The site on this target, a knottin (scorpion toxin fold) from Lupinus, posed a problem of covering grease. Most of it was a helix rich in leucine, valine and aromatic residues, with lysines near both ends and a small patch of strands alongside. A binder had to shield that nonpolar surface from water while accommodating the charges at its edges.

Target sequence: MAEAFVKKMTLFIVVTLLVWKIQPAECNALNYPLSPCSQPDCMDNCKRILRELYIIGFCANISSCICIYI

Starting design, a 92-residue helical minibinder: SPSKVEKLIDILKNSPDGKEFLKIFAEGLKNGESPEEIAKKLQSPKYEKVVQKAFEEVAKENGEGPFEILAEILNNDEVFDRFFDLIYEVLN

Predicted structure:
Amino acid sequence: MAEAFVKKMTLFIVVTLLVWKIQPAECNALNYPLSPCSQPDCMDNCKRILRELYIIGFCANISSCICIYI
Amino acid sequence: SPSKVEKLIDILKNSPDGKEFLKIFAEGLKNGESPEEIAKKLQSPKYEKVVQKAFEEVAKENGEGPFEILAEILNNDEVFDRFFDLIYEVLN
């Protein structure tokens, strides 16, 4: 589970930096407790909470949704 | 769909700079490097060009933007698993 989270964060940071030139320091993350965490629910909650600041949401594990925003 | 990430990795593997990108990315994860350390090593015009082109080509083929490709990998467990399986195969 921790390994999967590190893979997801690395992929996000590298791709956003290379494709859109977004520096890691320009992004913020929040942990939204969500149990069980499903990808659609995580994304929907992140969009609801963050509105126009929302970039992406993904589950870190079965009980944790990570929302990325600017 | 796993087919999109299979194409993405195929495009990268067929370019020397793309293959180098994949090796550095995979080795960094295998060696326990932080996301920031890995990103720093990959922050270069040559990697930017090949990664941008690969994401844009796959996105165009599927009527999507590059962000939709990234989002699918991060949010679909089957696609995520396939993507990282293919990346680690580069080290073999």

Nothing was measured at the bench, and every structure and outcome here came from computational prediction. Each trial was made on, and compared with, the best design up to that point, called the working design.

## Trial 1: I73R

The binder's Ile73, in helix 5, rested against the target's Leu11. I73R was predicted to be severely damaging, and the complex could not be modelled with confidence. A charged group probably could not stay hydrated beside this leucine.

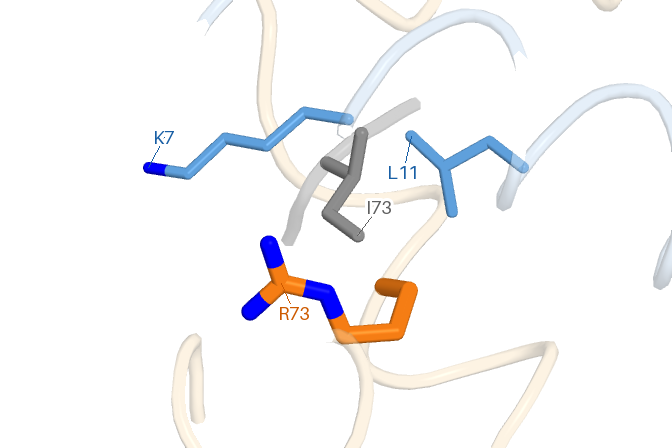
I73R near the target's Lys7 and Leu11, with the old side chain gray, the new one orange and target residues blue. Only one of the repeated predictions is pictured each time, with dashes for its possible hydrogen bonds; some don't hold up in repeat predictions, and the text doesn't count them.

## Trial 2: F67W+F80W+F83V

The binder's Phe67, in helix 5, touched the target's Trp20, Ile55 and Ile56. From helix 6, Phe80 met the target's Ala4, Lys7 and Lys8, and Phe83 its Leu11. Together the mutations were predicted to be strongly deleterious, leaving no reliable binding arrangement. Two larger rings and one smaller side chain may have spoiled the fit, but their effects could not be separated.

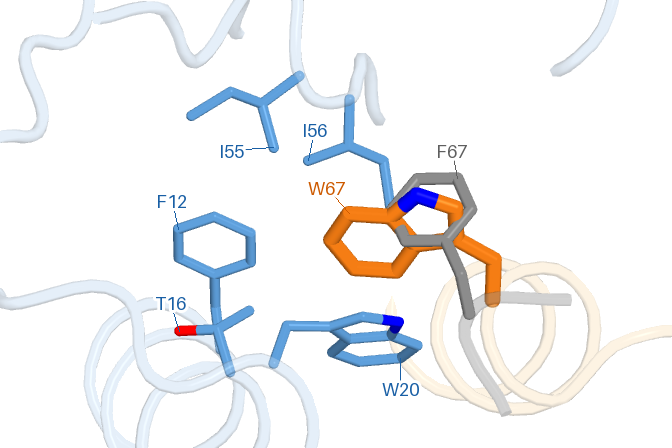
F67W with the target's Phe12, Thr16, Trp20, Ile55 and Ile56.

## Trial 3: Y47A

Tyr47, in binder helix 4, only grazed the target's Leu18. Y47A was predicted to be neutral, and the working design stayed unchanged. Alanine grazed the same leucine, so the ring apparently contributed little, although a few contacts shifted elsewhere.

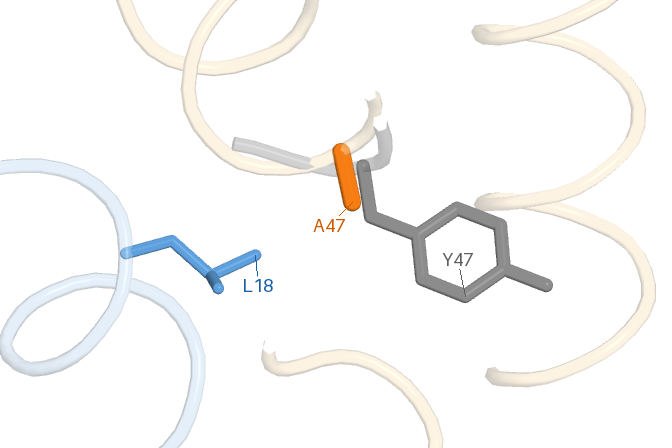
Y47A beside the target's Leu18.

## Trial 4: E48Y

The binder's Glu48, also in helix 4, lay against the target's Leu18 and formed a salt bridge with its Lys21. E48Y was predicted to be damaging, with an uncertain placement of the binder. Perhaps a rigid ring fitted poorly where a flexible, charged chain had lain.

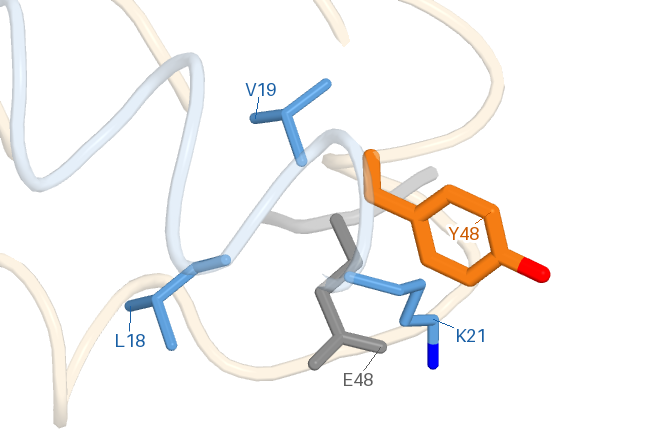
E48Y with the target's Leu18, Val19 and Lys21.

## Trial 5: F84M

Phe84, in binder helix 6, contacted the target's Lys7 and Leu11. F84M was predicted to be beneficial and entered the working design. Methionine merely brushed Lys7, but the binder's Asp77 gained a salt bridge to the target's Lys8, and its Pro35 reached the target's Ile13. A more pliable side chain may have let the surrounding helices settle.

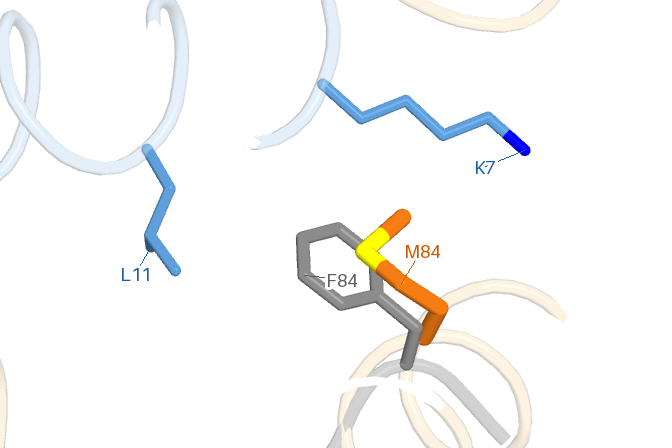
F84M with the target's Lys7 and Leu11.

## Trial 6: E48S

The binder's Glu48 was now touching the target's Leu18 and Lys21, with its salt bridge intact. The prediction for E48S was strongly deleterious. Serine kept Leu18 but lost Lys21 entirely, and the binder's Val51 slipped from the target's Leu18 to Val19. Serine was probably too short to span this end of the site.

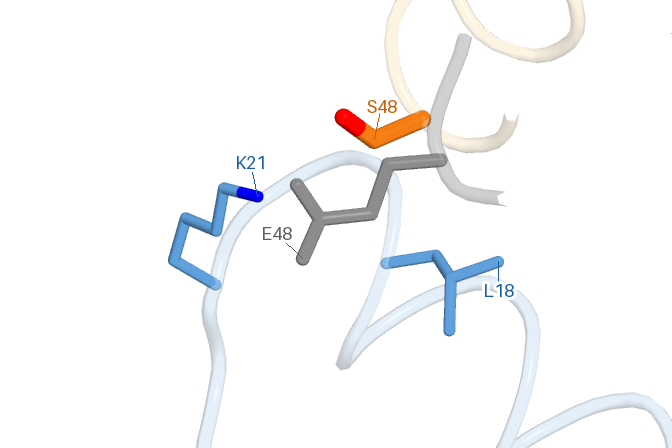
E48S with the target's Leu18 and Lys21.

## Trial 7: G65T

Gly65, in the loop before binder helix 5, had no lasting contact with the target. G65T was predicted to be advantageous and was carried forward. Threonine made no lasting contact either, so the interface offered no explanation. It may have stiffened the loop, since it allows fewer backbone conformations than glycine.

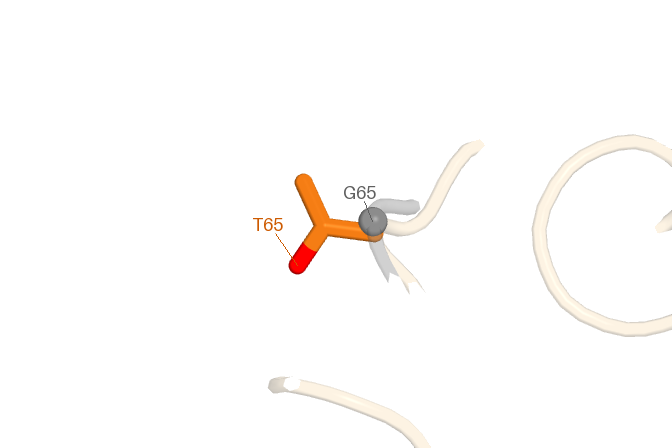
G65T, with no target residue near enough to be drawn.

## Trial 8: E48R+A71M+N75S

The binder's Glu48 still bridged to the target's Lys21 and touched Leu18. In helix 5, Ala71 skimmed the target's Ile56, and Asn75 lay on its Gln39. The combination was predicted to be beneficial, and all three mutations joined the working design.

Arg48 retained the target's Leu18 and Lys21 and hydrogen-bonded to the backbone of Val19, despite bringing two positive charges close. Met71 reached the target's Phe12 and Ile56, and Ser75 met its Met43. Added nonpolar burial and the hydrogen bond could explain the gain, though no mutation could be credited alone. The salt bridge was evidently dispensable in this combination.

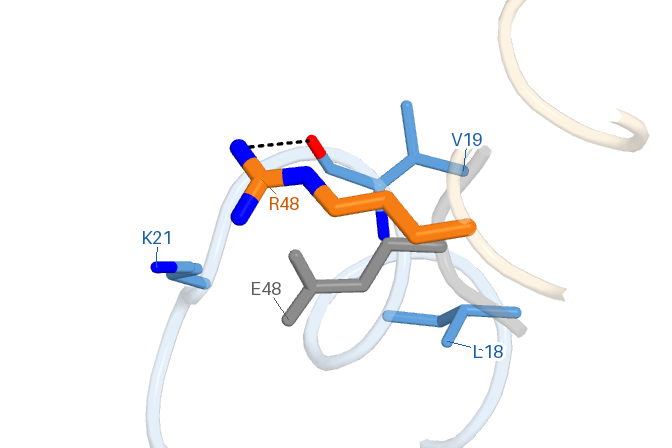
E48R with the target's Leu18, Val19 and Lys21.

## Trial 9: V51A

Val51, in binder helix 4, sat against the target's Leu18. Trimming it with V51A was predicted to be highly damaging. Alanine touched the target's Val19 instead, while the binder's Leu42 picked up Leu18. This rearrangement apparently did not make up for the two missing methyl groups.

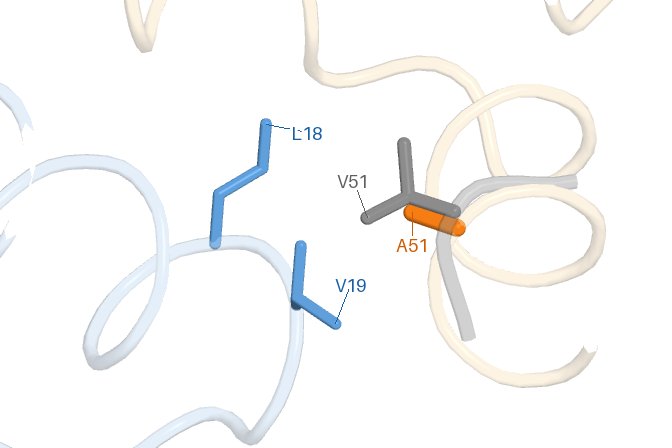
V51A with the target's Leu18 and Val19.

## Trial 10: F25P

From helix 2, the binder's Phe25 covered the target's Thr10, Leu11 and Val14. F25P was predicted to be severely deleterious, and no dependable complex emerged. Proline removed a broad ring and, lacking a backbone NH, probably disrupted the helix too.

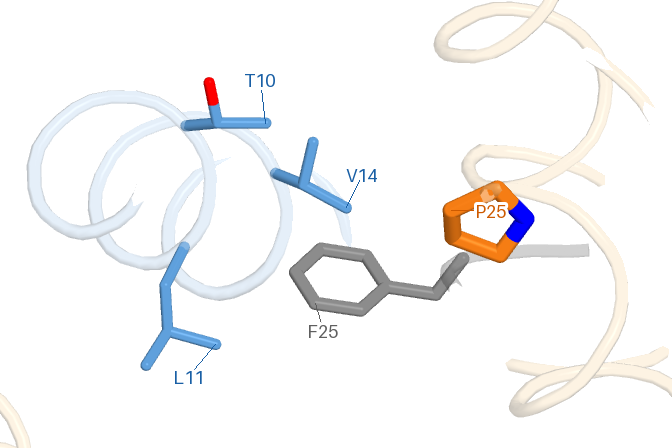
F25P laid onto the earlier design's pose, with the target's Thr10, Leu11 and Val14.

## Trial 11: Q52N

Gln52, in binder helix 4, leaned on the target's Val19. Q52N was predicted to be strongly damaging. Asparagine still touched Val19, so the contacts did not explain the loss. Its shorter reach or weaker preference for helices might have been responsible.

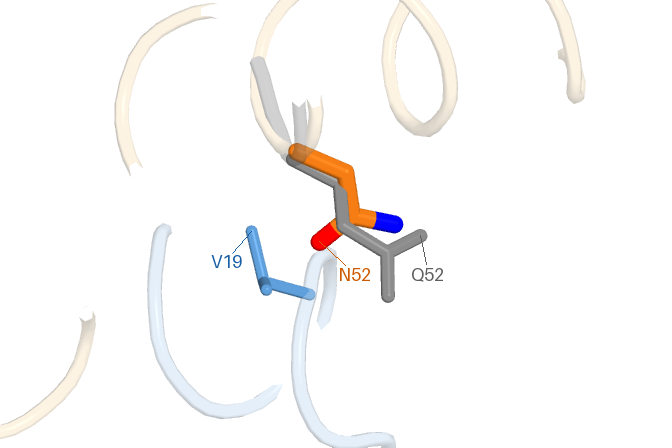
Q52N beside the target's Val19.

## Trial 12: F25M+P66V+F67Y

The binder's Phe25 spanned the target's Thr10, Leu11 and Val14, while Pro66 and Phe67, at the start of helix 5, both met its Trp20. This set was predicted to be highly deleterious, and the binder found no convincing position. A lost ring, an altered helix start or a hydroxyl in nonpolar surroundings could each have contributed.

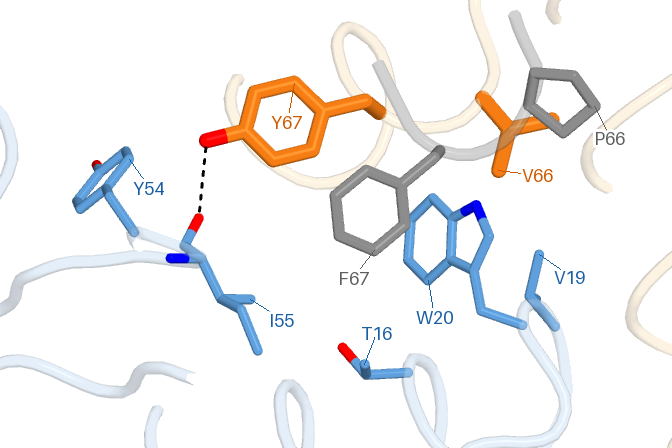
F67Y+P66V with the target's Thr16, Val19, Trp20, Tyr54 and Ile55.

## Trial 13: L70I

Leu70, in binder helix 5, touched the target's Leu11, Val15 and Trp20. L70I was predicted to be severely damaging, with no trustworthy model of the complex. The two residues are isomers, so shape was the likely cause: isoleucine branches nearer the backbone and may have crowded a close fit.

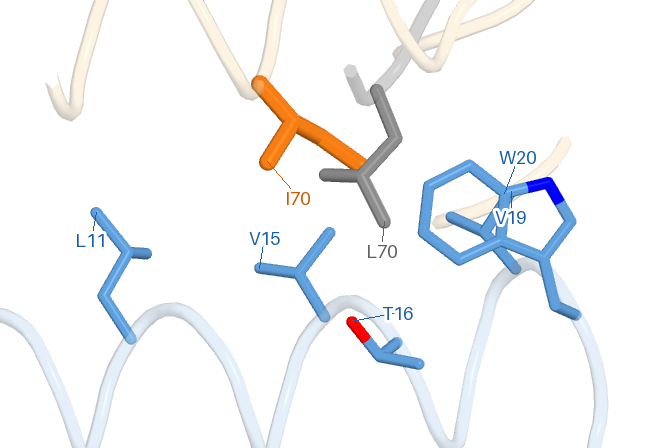
L70I with the target's Leu11, Val15, Thr16, Val19 and Trp20.

## Trial 14: F80K

The binder's Phe80 lay among the target's Lys7, Lys8 and Leu11. For F80K the prediction was strongly deleterious, and the docking was uncertain. A ring can cover the hydrocarbon stems of lysines, whereas another lysine probably covered less and repelled their charges.

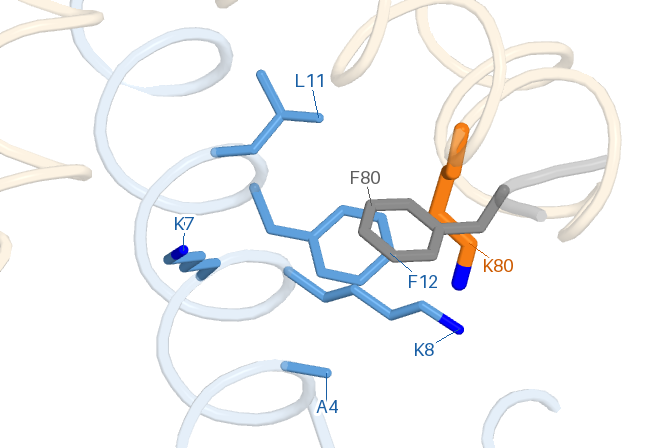
F80K with the target's Ala4, Lys7, Lys8, Leu11 and Phe12.

## Trial 15: F25Y+R48Y+S75L

The binder's Phe25 covered the target's Thr10, Leu11 and Val14; Arg48 engaged its Leu18, Val19 and Lys21; and Ser75 touched its Met43. The trio was predicted to be highly damaging and gave no credible complex. Tyr48 had already fared poorly alone, making it a suspect, but a buried hydroxyl at 25 or extra bulk at 75 might also have hurt.

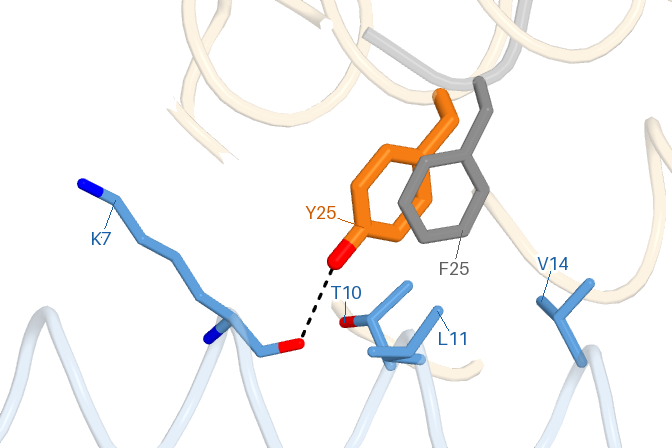
F25Y with the target's Lys7, Thr10, Leu11 and Val14.

## Trial 16: Q43D

Gln43, in the loop after binder helix 3, no longer made steady contact with the target. Q43D was predicted to be advantageous and was kept. Aspartate touched the target's Leu17, while the binder's Phe21 and Leu42 regained the target's Val14, and Ile38 moved from Val14 to Thr10. Aspartate is not an obvious partner for leucine, so the gain may have come from reshaping the loop.

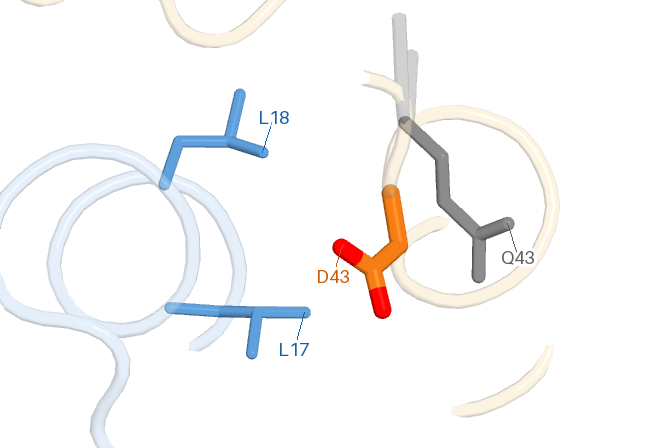
Q43D with the target's Leu17 and Leu18.

## What the target wants from a binder

The best design carried Q43D+E48R+G65T+A71M+N75S+F84M. It was predicted to be far better than the start, with a confidently modelled interface.

Final design: SPSKVEKLIDILKNSPDGKEFLKIFAEGLKNGESPEEIAKKLDSPKYRKVVQKAFEEVAKENGETPFEILMEILSNDEVFDRFMDLIYEVLN

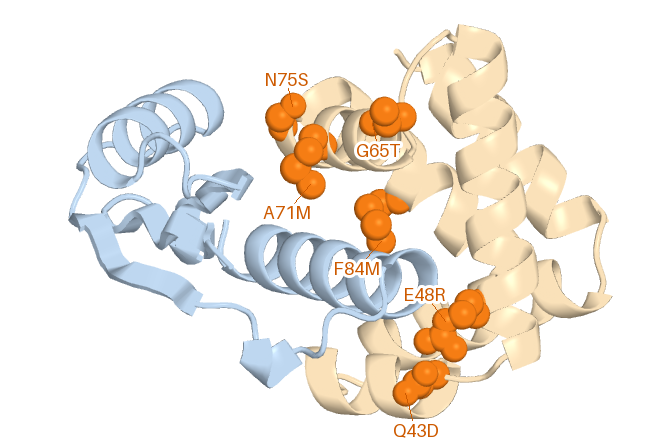
The final complex, with the target pale blue, the binder pale orange and the side chains that differ from the start as orange spheres.

The predictions favored a closely fitted nonpolar groove around the target's helix. The binder's Phe25, Leu70, Phe80 and Phe83 enclosed the target's Leu11, while Phe21 and Val51 covered its Leu18, and Pro66, Phe67 and Leu70 met its Trp20. The binder's Met71 and Leu74 extended this cover to the target's Phe12 and strands.

At the edges, the models favored long polar side chains at binder positions 48 and 52, where arginine and glutamine reached the target's backbone. They also favored methionine at 84, threonine at 65 and aspartate at 43, probably for indirect reasons. The changes to avoid, by prediction, were positive charge at 73 or 80, proline at 25, isoleucine at 70, tyrosine at 48, and shortening at 48, 51 or 52.